User: The target is a DUF1722 domain-containing protein from Bacillaceae, possibly just one domain of it. Where does this nanobody sit on it?

Target: MKKETELLWASEKYSVMAKGYNFYKDIQGKMREARSAEDYYEIQRLIADYKQKPYDKKALINTLEHVWGYFKKEAEENDKKHFFSLLNELKELEVVEMDDIPYEMKLFLHYLLQKYPSDFLNQSTFIKK

Starting nanobody: EVQLVESGGGLVQPGGSLRLSCAASDYTFSIFVMGWYRQAPGKGREFVAAIFRGGYTNYADSVKGRFTISRDNSKNTVYLQMNSLRAEDTAVYYCAAMTYETLIFGYWGQGTQVTVSS

In silico complex, binder last:
Amino acid sequence: MKKETELLWASEKYSVMAKGYNFYKDIQGKMREARSAEDYYEIQRLIADYKQKPYDKKALINTLEHVWGYFKKEAEENDKKHFFSLLNELKELEVVEMDDIPYEMKLFLHYLLQKYPSDFLNQSTFIKK
Amino acid sequence: EVQLVESGGGLVQPGGSLRLSCAASDYTFSIFVMGWYRQAPGKGREFVAAIFRGGYTNYADSVKGRFTISRDNSKNTVYLQMNSLRAEDTAVYYCAAMTYETLIFGYWGQGTQVTVSS
């Protein structure tokens, strides 16, 4: 139960973070305090509930910046400029919530992941869904 | 269903030029990320260049300044202009497409041979 929940959380943390940073912190705190099988079962239920929410634009932007951290050390300057160009376009949208990552950003993230592989991001549902 | 067909390969002397073309069969070509990869005998497939719908391009270090990727959306075609060719550019060159459905370079052409030899 503990190991299964740890693996689930590792794959879902950015999906949850993009829905709301407070949701991410809620799960993170519960993972620290969890001891019983019932604790882990409740965490799994909360992850599923939070995942069903729409993306919060501010949380999505924050999550994308976290994801960029996996590339920034190896990425060439043109890739960096393009990532932040797409991020700025997202910041300028006059919306509060979104159903999906904008397609241009989604395609570019997958391009980056092929060019600069990351085992962690390859298992992240935020990227690979 | 995306089909990709490369053309323009051949035998060329060092310092020469070739232009590869890749025709795509899908009417949504204009939104694809298009790429060129190459594979020398006994080696793995290697990234050469990519072009996004908005015109963002990227190149492998080994070809920067010599190769240019471009696209003509009205003809559903991507090009690779190869100048100042070297023996180490000898390879089969593959056209590839990343689509919103695949989110990887999941469609590949059959390849076209480029041979750079004296």

Model: The site is mostly helical. The target's Leu107, Phe108 and Tyr111 offer a hydrophobic surface, accompanied by polar residues including Glu76, Asn78, Asp79, His82 and Lys115. The binder meets it mainly through its CDR2 and CDR3 loops. Numbering is sequential along each chain, with no antibody scheme. All structures and outcomes here are computed predictions, untested by experiment.

User: What does G54S/M98I do to the starting binder?

Model: This variant is predicted to bind far worse, with no reliable placement on the target. In the parent, Gly54 makes no lasting contact, while Met98 in CDR3 lies against the target's Leu107, His110 and Tyr111. Branched isoleucine may fit there less easily than flexible methionine, though the swaps aren't separated.

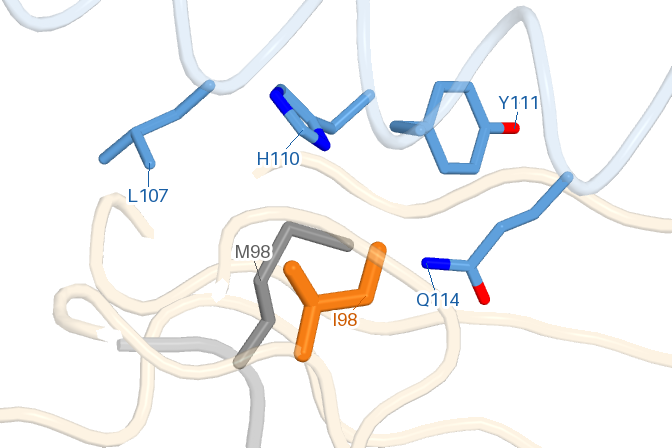
M98I is shown with the old side chain gray, the new one orange, and target Leu107, His110, Tyr111 and Gln114 blue. Only one of the repeated predictions is pictured each time, with dashes for its possible hydrogen bonds; some don't hold up in repeat predictions, and the text doesn't count them.

User: How about N58D/T102G/I104F?

Model: It is predicted to bind far worse. The parent's Asn58 hydrogen-bonds to target Glu76, Asp79 and Lys115, its Ile104 touches target Gln114, and its Thr102 has no steady partner. The variant's position is too uncertain for contacts to explain the decline.

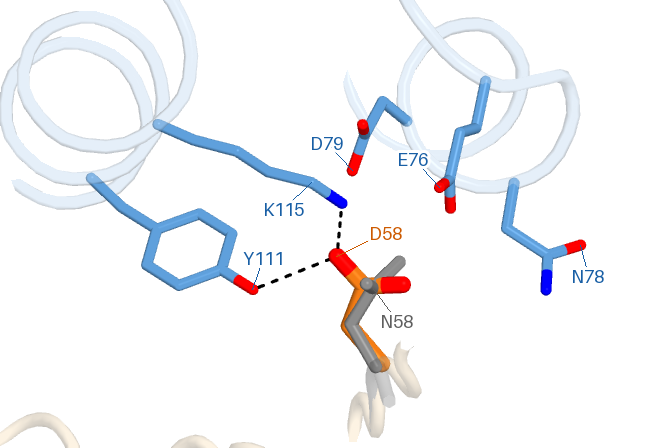
N58D is shown with target Glu76, Asp79, Tyr111 and Lys115.

User: And F32R/G54S/T102G?

Model: Predicted binding is far worse, and no dependable pose emerges. None of the replaced residues steadily touches the target, so lost contacts offer no explanation. Adding or removing glycine could change the shapes the loops prefer.

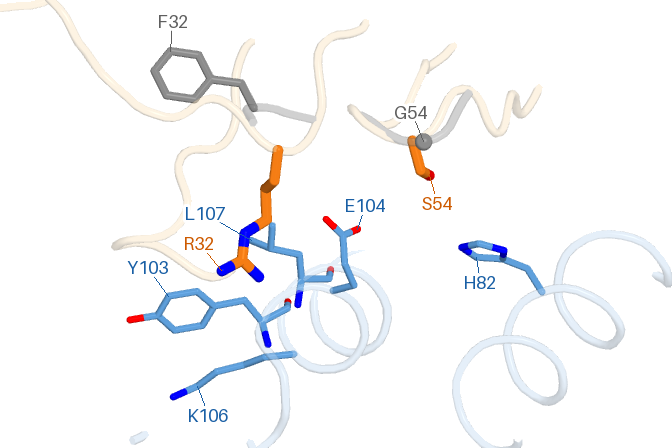
F32R/G54S is overlaid on the parent's pose, with target His82, Tyr103, Glu104 and Leu107.

User: What happens with F32R/G54S/N58D?

Model: This variant is predicted to bind better and becomes the parent. Arg32 in CDR1 reaches target Tyr103 and Leu107 and forms a salt bridge with Glu104, which binder Arg53 releases. Ser54 grazes target His82. Asp58 trades asparagine's hydrogen bonds for one to target Tyr111 and a salt bridge with Lys115, perhaps offsetting the nearby negative charge of Glu76.

No swap earns the credit alone. Each also appears in an earlier losing variant, which casts suspicion on M98I and T102G or suggests that the combination matters.

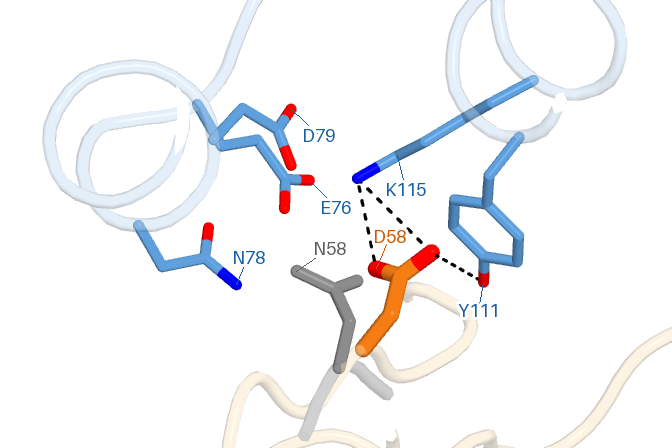
N58D appears among target Glu76, Asn78, Asp79, Tyr111 and Lys115.

User: From that parent, what does F52W/Y56V/D58H do?

Model: It is predicted to bind far worse, and in a different pose. In the parent's CDR2, Phe52 covers target Leu107, Phe108 and Tyr111, while Tyr56 rests against target Asn78, His82, Phe108 and Tyr111. Little Val56 keeps only Tyr111, and His58 lacks the bridge to target Lys115. New hydrogen bonds, from Trp52 to target Glu104 and His58 to target Gln114, apparently don't compensate.

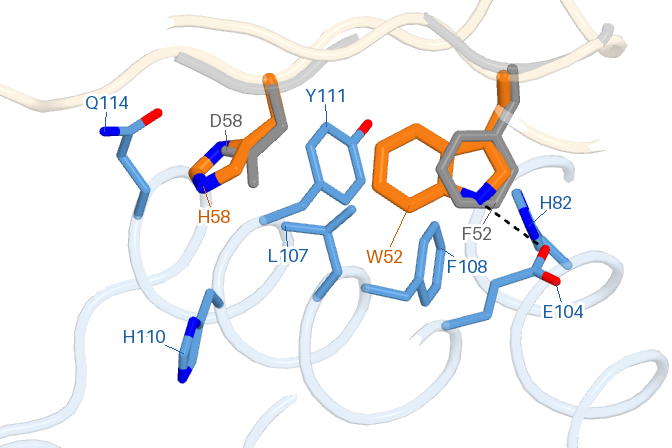
D58H/F52W is shown with target Glu104, Tyr111 and Gln114, the parent overlaid on the new pose.

User: What about R32L/F52L/Y56R?

Model: The prediction is that it binds worse. The swapped residues land on another patch: Leu32 on target Ala37, Leu52 on target Glu38 and Tyr41, and Arg56 in salt bridges with target Glu38 and Glu42. Removing both aromatic rings plausibly loosens the hold on the original site.

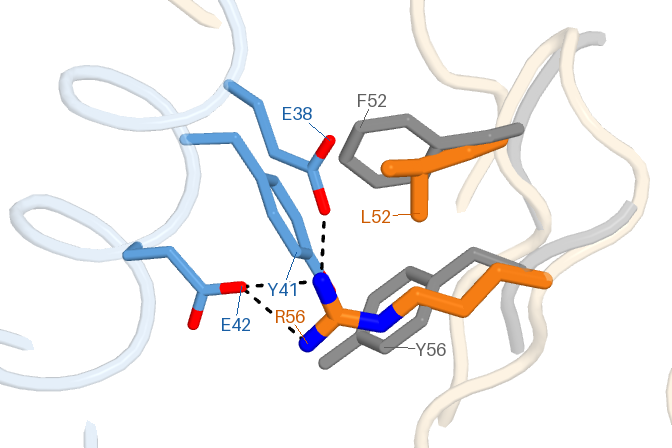
Y56R/F52L is shown with target Glu38, Tyr41 and Glu42, the parent overlaid on the new pose.

User: How does F52W/F105S fare?

Model: Binding is predicted to be far worse, with no clear docking position. Binder Phe52 and Phe105 both normally touch target Tyr111. Tryptophan may crowd that surface while serine leaves part of it uncovered.

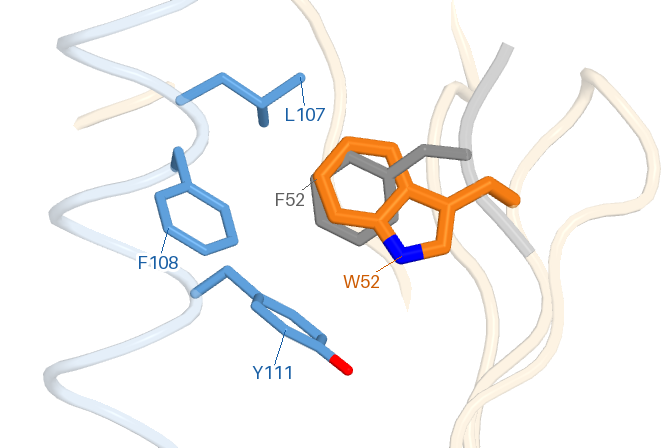
F52W is drawn beside target Leu107, Phe108 and Tyr111.

User: And V33L/Y100E/L103I?

Model: This variant is predicted to bind far worse and cannot be placed reliably. In the parent, Val33 meets target Leu107, Tyr100 meets target Tyr103, and Leu103 spans both of those and His110. Glutamate replaces a ring with a charge, and the other swaps reshape hydrophobic side chains, so any could disturb the fit.

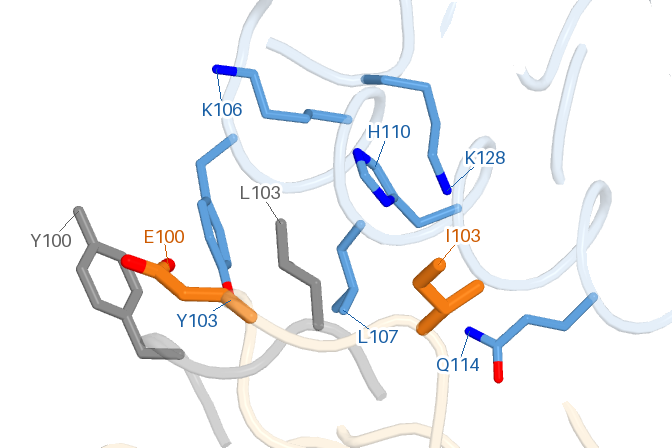
L103I/Y100E is overlaid on the parent's pose, with target Tyr103, Leu107 and His110.

User: What comes of A50L/T57A/L103S?

Model: It is predicted to bind far worse. Binder position 50 still touches target Tyr111, and position 57 keeps its backbone hydrogen bond to target Asn78. Ser103, however, loses leucine's packing and merely brushes target Gln114. That makes this small polar replacement the likeliest cause, although binder Val33 and Met98 also slip off target Leu107.

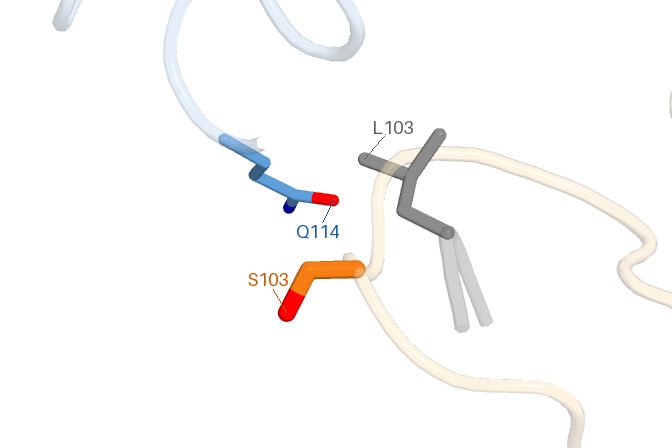
L103S is shown with target Gln114, the parent overlaid on the new pose.

User: What about S54N/Y56S/L103Q?

Model: Far worse binding is predicted, without a trustworthy pose. The parent's Ser54 has little contact to lose, but Tyr56 and Leu103 supply broad packing in CDR2 and CDR3. Serine and glutamine probably cannot replace those nonpolar surfaces.

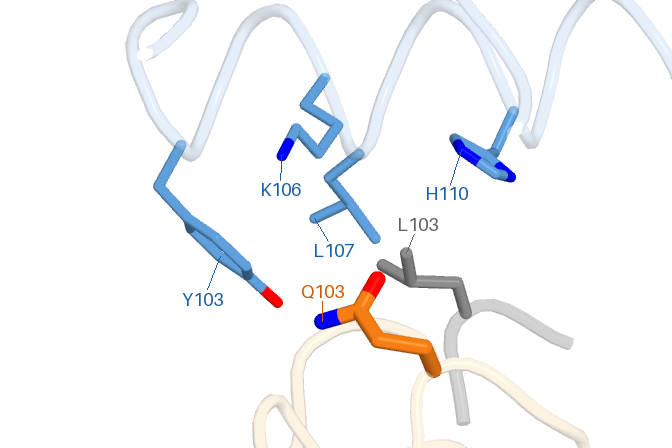
L103Q is overlaid on the parent's pose, with target Tyr103, Lys106, Leu107 and His110.

User: How does Y56F/L103T compare?

Model: It is predicted to bind far worse than the parent. Phe56 retains most of the ring's contacts but loses target Tyr111 and, lacking a hydroxyl, the hydrogen bond to Asp79. Shorter Thr103 keeps only target His110. Either loss could matter, and new CDR3 contacts with target Gln114 seem insufficient to offset them.

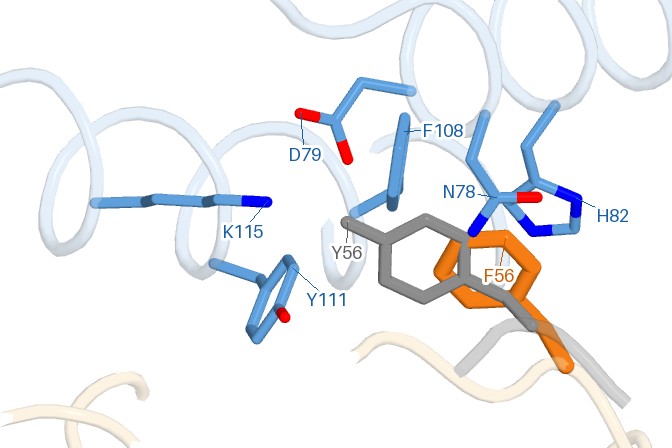
Y56F appears with target Asn78, Asp79, His82, Phe108 and Tyr111.

User: What does R32T/Y56W do?

Model: This pair is predicted to bind better and is carried forward as the new parent. Thr32 still lies against target Tyr103 and Leu107, though the salt bridge to Glu104 is gone. Trp56 keeps tyrosine's packing partners and hydrogen-bonds to target Asn78 instead of Asp79. Its larger ring may cover this patch more fully, but the gain belongs to the swaps together.

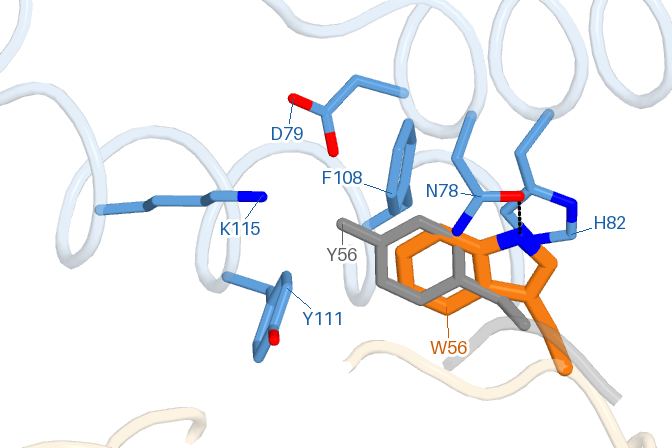
Y56W appears with target Asn78, Asp79, His82, Phe108 and Tyr111.

User: And W56Y/I104F on that parent?

Model: Predicted binding is worse. Tyr56 hydrogen-bonds to target Asn78 and Asp79 but loses contact with Tyr111, while Phe104 only skims target Gln114, where isoleucine rests more fully. Packing may matter more here than added hydrogen bonding.

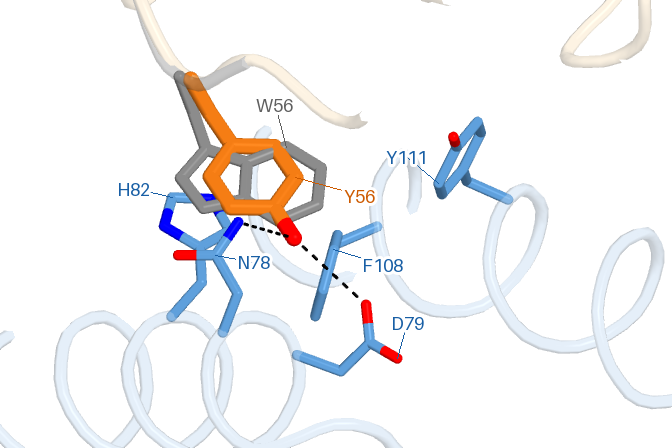
W56Y is drawn with target Asn78, Asp79 and Tyr111.

User: What about W56Y/Y100K?

Model: It too is predicted to bind worse. Lys100 preserves the contact with target Tyr103, whereas Tyr56 again misses target Tyr111 and hydrogen-bonds to Asp79 instead of Asn78. Both returns to tyrosine point toward a preference for tryptophan, though neither isolates it.

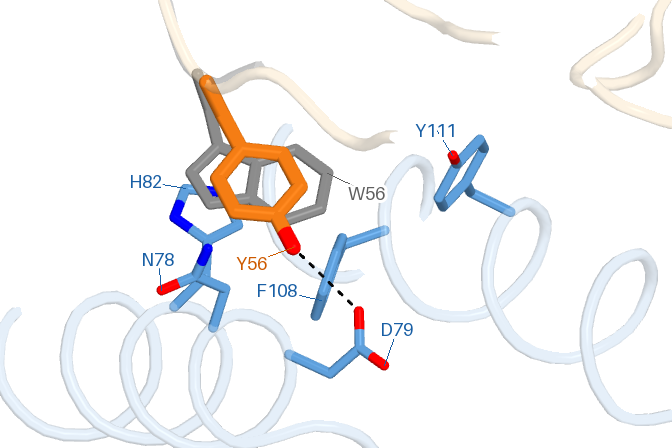
W56Y is shown beside target Asn78, Asp79, His82, Phe108 and Tyr111.

User: How does F52L/W56S/D58Q turn out?

Model: The variant is predicted to bind far worse, and its placement is unresolved. It removes the CDR2 rings covering target Phe108 and Tyr111, along with the charge that pairs with Lys115. Smaller or neutral replacements probably leave that loop little grip.

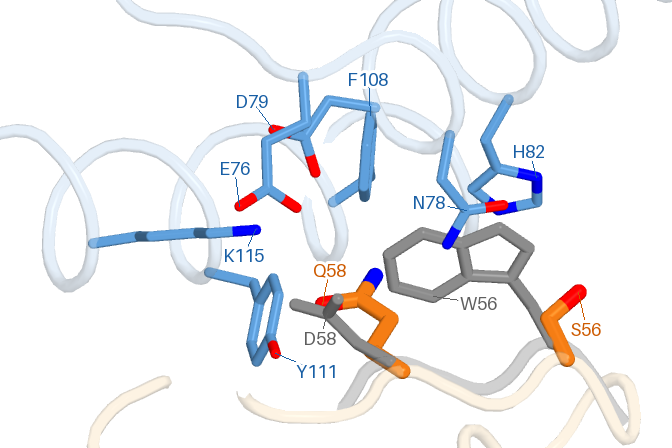
D58Q/W56S is overlaid on the parent's pose, with target Asn78, Phe108, Tyr111 and Lys115.

User: And T32S/F52I/F105L?

Model: It is predicted to bind far worse, with no convincing arrangement on the target. Each swap trims a side chain that touches target Tyr103, Leu107 or Tyr111. Isoleucine and leucine remain hydrophobic, so size and a flat ring may matter too.

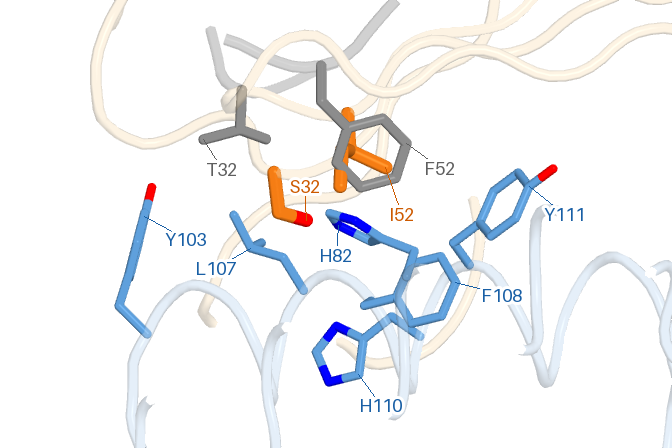
F52I/T32S is drawn with target Tyr103, Leu107, Phe108 and Tyr111.

User: Which design is best overall?

Model: The one carrying F32T/G54S/Y56W/N58D relative to the start. It is predicted to bind far better than the starting nanobody, with a confidently modelled interface.

Final nanobody: EVQLVESGGGLVQPGGSLRLSCAASDYTFSITVMGWYRQAPGKGREFVAAIFRSGWTDYADSVKGRFTISRDNSKNTVYLQMNSLRAEDTAVYYCAAMTYETLIFGYWGQGTQVTVSS

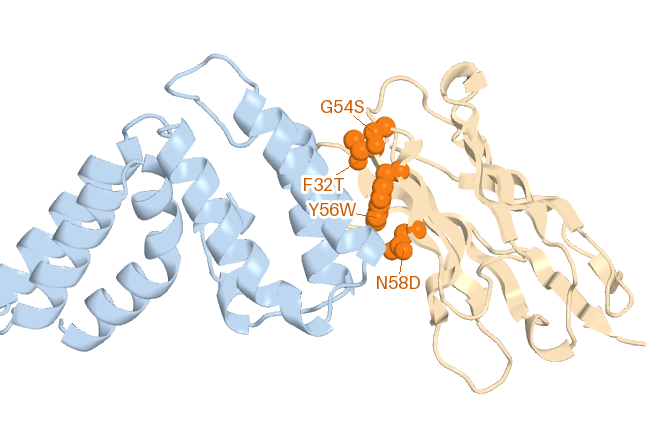
The whole complex shows the target pale blue and the binder pale orange, with the F32T/G54S/Y56W/N58D side chains as orange spheres.

User: So what does this target want from a binder?

Model: The predictions favor aromatic coverage from CDR2: Phe52 over target Leu107, Phe108 and Tyr111, and a large hydrogen-bonding ring at position 56, preferably tryptophan, against target Asn78 and His82. Binder Asp58 appears to suit target Tyr111 and Lys115 despite the acidic residues nearby.

In CDR3, they favor Leu103 across target Tyr103, Lys106, Leu107 and His110, supported by binder Tyr100, Ile104 and Phe105. In CDR1, compact Thr32 and Val33 meet target Leu107, and a salt bridge to Glu104 seems dispensable.

They disfavor variants that replace binder Phe52 or Leu103, even with similar residues, shrink Phe105, remove the ring or its hydrogen-bonding group at position 56, or include M98I or T102G. Because every variant combines swaps, these preferences are inferences, best supported at binder positions 52, 56 and 103.